Interviewer: The target is a DUF4373 domain-containing protein from Pseudomonadota: MDEYNKNRKDIHILNGKLFYNIEIFGDYLAQREKYKSHKGLDAVHFYLVCKYGWLPSVARSLSFDDLNFLLAEEMHGWTLPPEAR

The starting binder is an antibody Fv, numbered sequentially along each chain: VH: DVQLQESGPSLVKPSQTLSLTCSVTGDSSPSSESSWIRKFPGNRLEYMGYVAFRDKTGYNPSLKSRISITRDTSKNQYYLDLNSVTTEDTATYYCANNGEIYWGQGTLVTVSA VL: DIVLTQSPATLSVTPGNSVSLSCRASQSVEQFLHWYQQKSHESPRLLIKYASRRASGIPSRFRGRGRGTRFRLSINSVETEDFGMYFCQQVDEDPMTFGGGTKLEIK

Where do they meet?

Designer: On target helices bearing Phe46, Val49, Tyr52, Pro56, Arg60 and Asp66, and loops bearing His38, Gly53, Trp54 and Leu55. Binder residues carry VH or VL here, and all others are the target's. However plausible, these structures and binding effects are only predictions.

Interviewer: What would you expect tyrosine in place of VH Ser29 and tryptophan in place of VH Gly99 to do to binding?

Designer: Probably weaken it. The binder sits differently: VH position 29 leaves Tyr52, and the tryptophan lies against another patch, including His12, Phe19 and Phe64. The original arrangement may lack room for these rings.

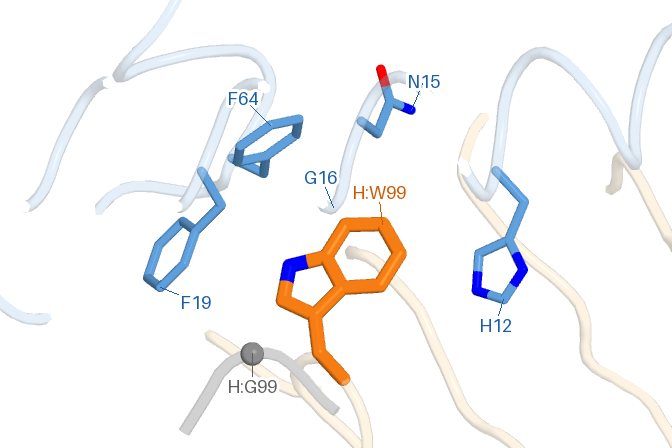
VH Gly99 to tryptophan near His12, Phe19 and Phe64, the old binder laid onto the new pose, with the old side chain gray, the new orange and target residues blue. Each close-up shows one of several predicted models, with close polar atoms joined by dashes; a bond that most other predictions lack is treated as absent in the text.

Interviewer: Describe the predicted change with isoleucine in place of VL Phe32 and serine in place of VL Tyr50.

Designer: Predicted affinity falls sharply, and no reliable pose emerges. VL Phe32 originally rests against Phe46 and Pro56, while VL Tyr50 covers Val49 and Cys50 and hydrogen-bonds to Val49's backbone. Smaller side chains presumably leave this hydrophobic patch poorly covered.

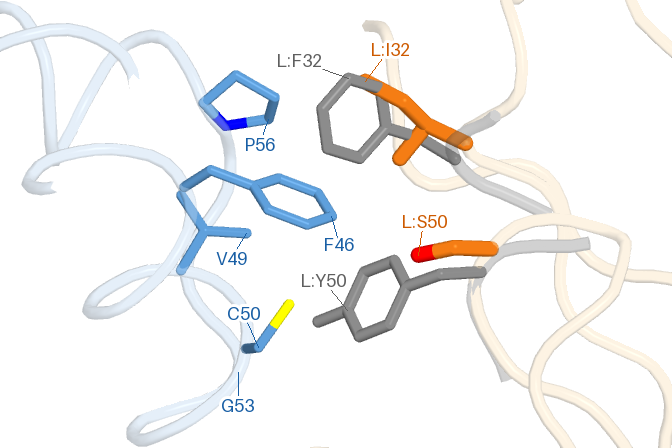
VL Phe32 to isoleucine and VL Tyr50 to serine, laid onto the earlier pose near Phe46, Val49 and Pro56.

Interviewer: Evaluate methionine in place of VH Phe53, with valines in place of VL Phe32 and VL Asp94.

Designer: Computed affinity drops steeply, again without a trustworthy pose. The variant gives up VH Phe53's ring against Trp54 and Leu70, VL Phe32's against Phe46, and the aspartate beside Leu55. Their shares of the loss cannot be separated.

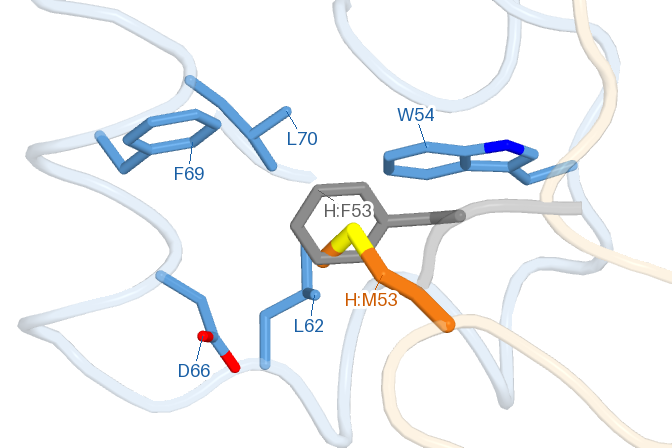
VH Phe53 to methionine, with Trp54, Leu62, Phe69 and Leu70.

Interviewer: Does binding get worse or better with glutamate in place of VH Ser29 and proline in place of VH Ser31?

Designer: Worse, in the prediction. The proline keeps the backbone hydrogen bond to Trp54, but the glutamate leaves Tyr52. The binder shifts, breaking VH Glu33's backbone bond with Tyr52, perhaps because proline constrains the loop.

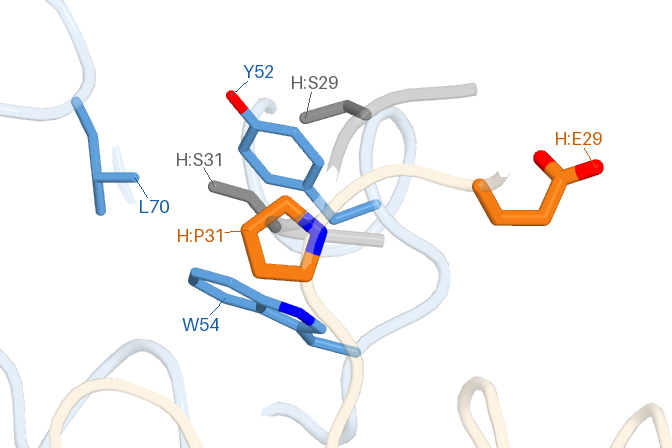
VH Ser31 to proline and VH Ser29 to glutamate, with Tyr52 and Trp54.

Interviewer: Suppose asparagines stand in place of VH Ser31 and VL Asp94. Is this a poorer binder?

Designer: No, a better one as modelled, and it becomes the current lead. VH Asn31 keeps the bond to Trp54, while its longer amide side chain hydrogen-bonds to Tyr52 and reaches Leu70. VL Asn94 only grazes Leu55, but removing a charge beside that leucine may also help.

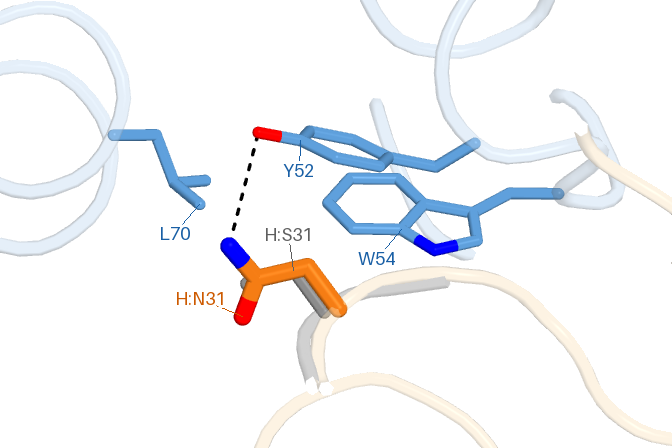
VH Ser31 to asparagine, with Tyr52, Trp54 and Leu70.

Interviewer: What do you expect from tyrosine in place of VH Ser29, tryptophan in place of VL Gln31 and leucine in place of VL Phe32?

Designer: Probably much weaker binding, with no dependable pose. Tryptophan may crowd the spot where VL Gln31 hydrogen-bonds to His38, and leucine cannot offer Phe46 a flat aromatic face.

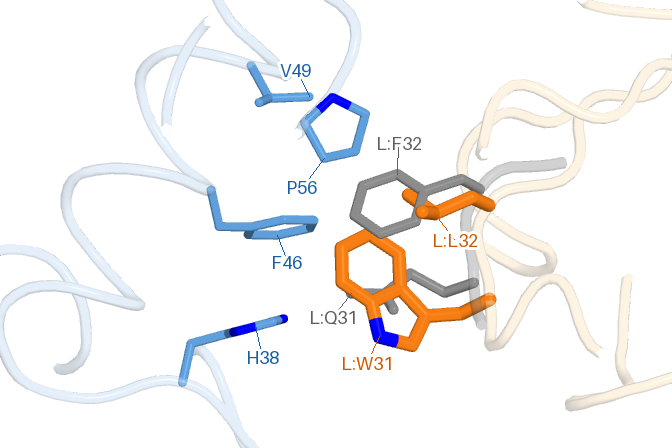
VL Gln31 to tryptophan and VL Phe32 to leucine, laid onto the earlier pose near His38 and Phe46.

Interviewer: How does predicted affinity respond to threonine in place of VH Asn98 and tyrosine in place of VL Asp92?

Designer: It rises, making this the current lead. VH position 98 trades contact with Gly53 for Tyr52. The tyrosine, like the aspartate, only brushes Leu55 and Pro56, but VL Glu30 gains a salt bridge with Arg60, possibly helped by the removal of a nearby negative charge.

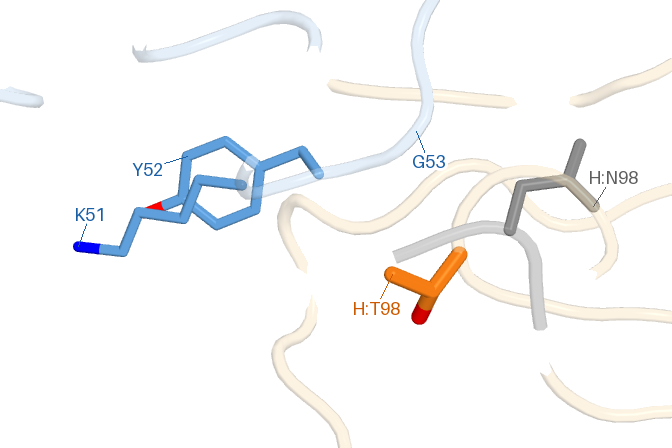
VH Asn98 to threonine, with Lys51, Tyr52 and Gly53.

Interviewer: Assess serine in place of VH Asn31, asparagine in place of VH Thr98 and aspartate in place of VL Asn94.

Designer: Modelled affinity decreases. VH position 31 loses Leu70 and its hydrogen bond to Tyr52, VH position 98 returns to Gly53, and VH Tyr50 leaves Leu55 and Val58. These are all reversions, so VL Tyr92 alone does not account for the gains.

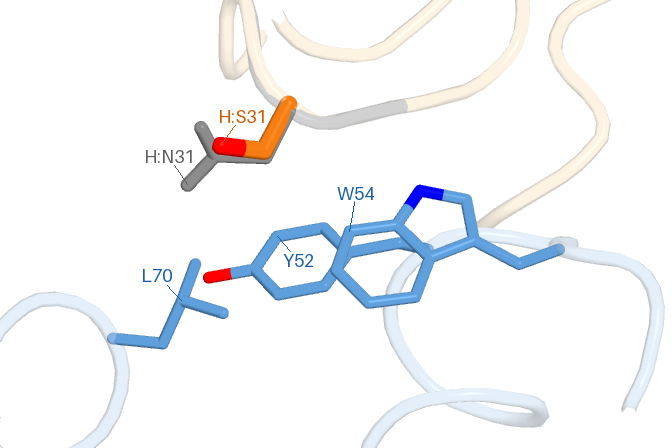
VH Asn31 to serine, with Tyr52, Trp54 and Leu70.

Interviewer: Is binding better or worse with phenylalanine in place of VH Asn31, valine in place of VH Arg54 and tyrosine in place of VH Gly99?

Designer: Far worse, by prediction. Both new rings touch Tyr52, and the tyrosine bonds to Lys51's backbone. However, VH position 31 loses its hydrogen bonds, VH Glu33 its backbone bond with Tyr52, and VH position 54 its salt bridge with Asp66. Bulk seems to disrupt the close backbone fit.

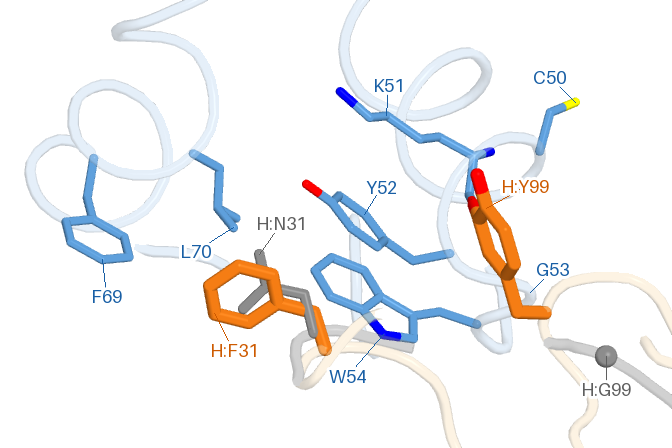
VH Asn31 to phenylalanine and VH Gly99 to tyrosine, with Lys51, Tyr52 and Phe69.

Interviewer: Suppose we have glutamate in place of VH Tyr50 and isoleucine in place of VL Gln31. Does binding suffer?

Designer: No, it is predicted to be about as good, and the current lead stays. The glutamate gives up most of the tyrosine's contact with Leu55 and Val58. The isoleucine keeps Phe46 but cannot hydrogen-bond to His38, and VH Asn31's bond to Tyr52 also goes. These contacts appear dispensable here.

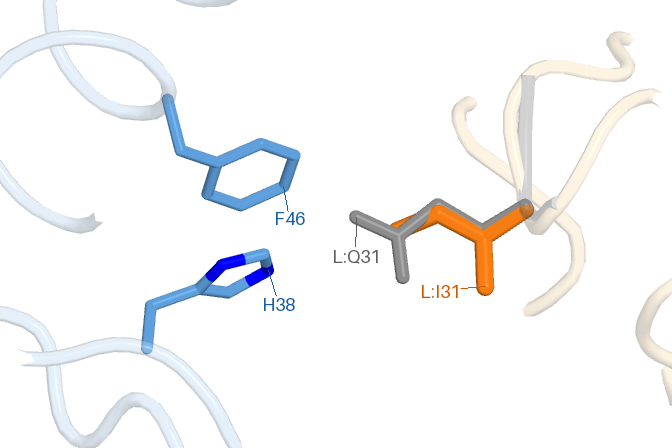
VL Gln31 to isoleucine, with His38 and Phe46.

Interviewer: What should methionine in place of VH Glu33, glutamate in place of VL Gln31 and glutamine in place of VL Met96 do to binding?

Designer: Probably strengthen it, and this becomes the current lead. The methionine keeps the backbone bond with Tyr52 and adds contact with Gly53 and Trp54, which plausibly suit an uncharged side chain. VL Glu31 retains His38 and Phe46, and VL Gln96 retains Leu55. VL Phe32 also gains Val49 and VL Tyr92 settles against Pro56, so no single substitution gets the credit.

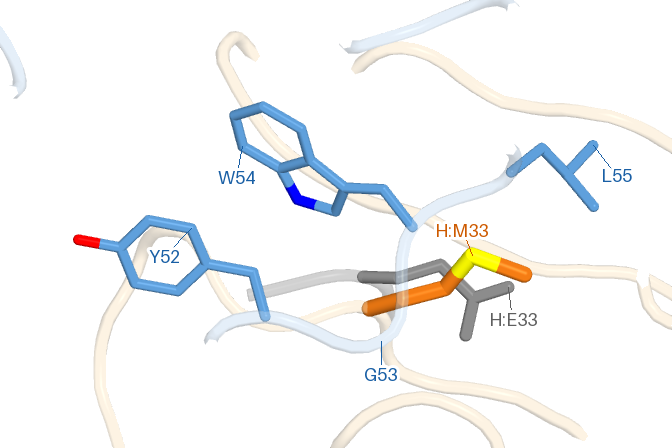
VH Glu33 to methionine, with Tyr52, Gly53 and Trp54.

Interviewer: Describe the effect of aspartates in place of VH Ser32 and VH Ala52, with asparagine in place of VH Thr98.

Designer: Predicted affinity holds steady, so the current lead stands. Both aspartates remain peripheral. The asparagine stays against Tyr52 and adds a bond to Lys51's backbone, perhaps offsetting the loss of VH Arg54's salt bridge with Asp66.

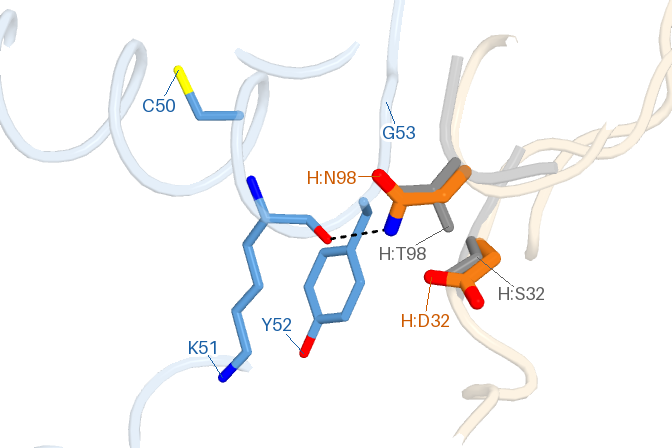
VH Thr98 to asparagine and VH Ser32 to aspartate, with Lys51 and Tyr52.

Interviewer: Evaluate alanine in place of VH Ser32 and tyrosine in place of VH Arg54.

Designer: There is no discernible effect on computed affinity, and neither is kept. The alanine skims Tyr52 much as serine does, and the tyrosine finds no lasting partner. The salt bridge with Asp66 apparently contributes little.

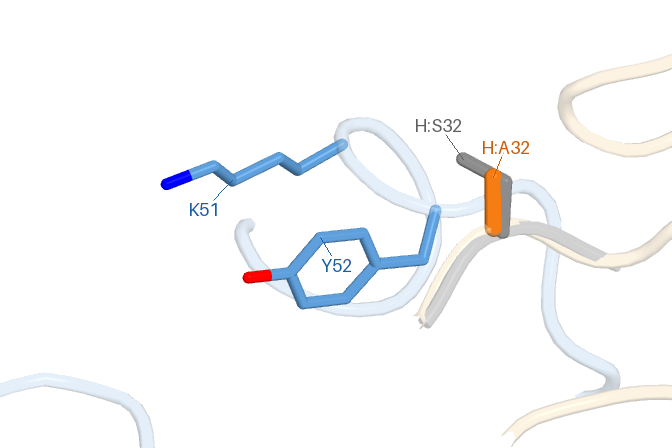
VH Ser32 to alanine, with Lys51 and Tyr52.

Interviewer: Does binding improve or worsen with tryptophan in place of VL Tyr92 and glycine in place of VL Glu93?

Designer: The prediction is that it worsens. The tryptophan still meets Pro56, and VL position 93 still only grazes Leu55, but VL Glu30 loses Arg60. The larger ring or a more flexible loop might disturb that pairing.

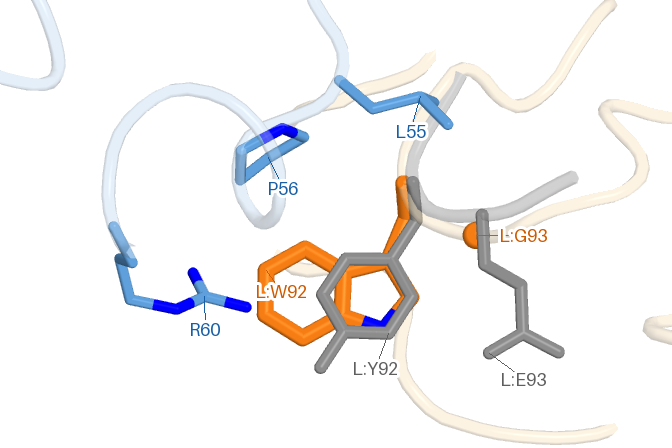
VL Tyr92 to tryptophan and VL Glu93 to glycine, with Leu55, Pro56 and Arg60.

Interviewer: Suppose asparagine is in place of VH Ser32 and glycine in place of VH Phe53. Is the binder poorer?

Designer: No, about as good as modelled, leaving the current lead unchanged. The asparagine stays marginal, while glycine abandons Trp54 and Leu70. VH Asn31 loses its bond to Tyr52 but now lies against Trp54, which may compensate for the missing ring.

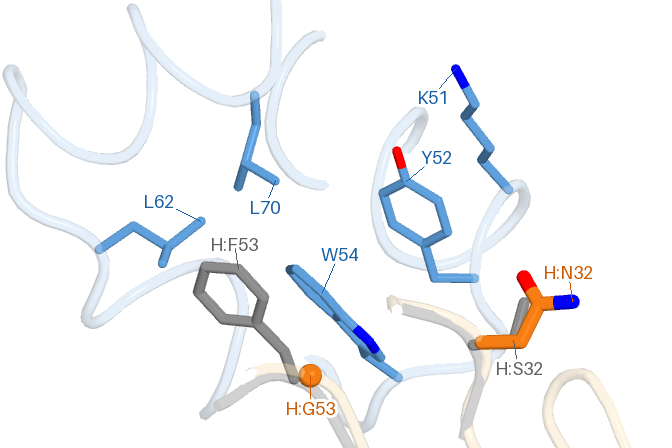
VH Phe53 to glycine and VH Ser32 to asparagine, with Tyr52, Trp54 and Leu70.

Interviewer: What would you expect from aspartate in place of VL Glu30 and proline in place of VL Phe32?

Designer: Probably far weaker binding. The shorter acid no longer reaches Arg60. The proline leaves Phe46 and Val49 and hardly meets Pro56, which VL Tyr92 also loses. Both the charge pair and the hydrophobic cover are gone.

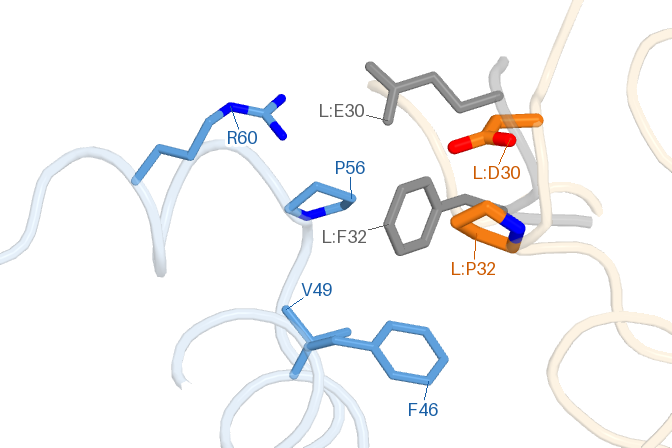
VL Glu30 to aspartate and VL Phe32 to proline, with Phe46, Val49, Pro56 and Arg60.

Interviewer: Which design comes out best?

Designer: The one with VH Asn31, Met33 and Thr98 and VL Glu31, Tyr92, Asn94 and Gln96. It has a confidently modelled interface and is predicted to bind far better than the start: VH: DVQLQESGPSLVKPSQTLSLTCSVTGDSSPNSMSSWIRKFPGNRLEYMGYVAFRDKTGYNPSLKSRISITRDTSKNQYYLDLNSVTTEDTATYYCANTGEIYWGQGTLVTVSA VL: DIVLTQSPATLSVTPGNSVSLSCRASQSVEEFLHWYQQKSHESPRLLIKYASRRASGIPSRFRGRGRGTRFRLSINSVETEDFGMYFCQQVYENPQTFGGGTKLEIK

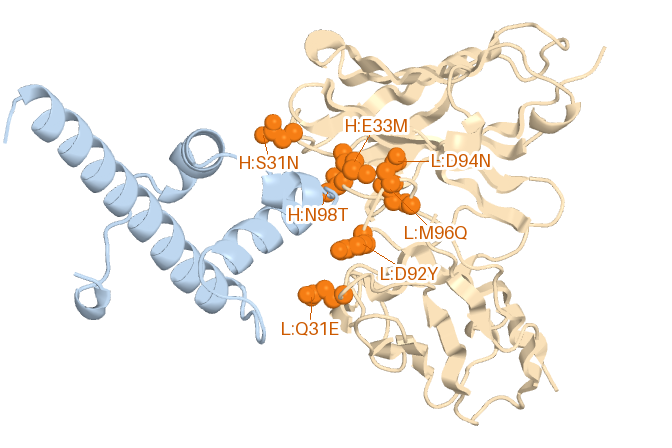
The whole final complex, target pale blue and binder pale orange, with side chains that differ from the start as orange spheres.

Interviewer: What does this target want from a binder?

Designer: The predictions favor aromatic cover over Phe46, Val49 and Pro56, from VL Phe32, Tyr50 and Tyr92. Every variant replacing VL Phe32 fares far worse, though each carries other substitutions too. Beside that patch, they favor glutamate at VL position 30, long enough to reach Arg60.

Along Tyr52 to Trp54, they favor backbone hydrogen bonds from VH positions 31 and 33, with side chains of modest bulk such as asparagine and methionine. VH positions 32, 53 and 54 look more tolerant. The predictions argue against large rings at VH positions 29, 31 and 99, and against proline at VH position 31, where added contact fails to make up for a disturbed fit.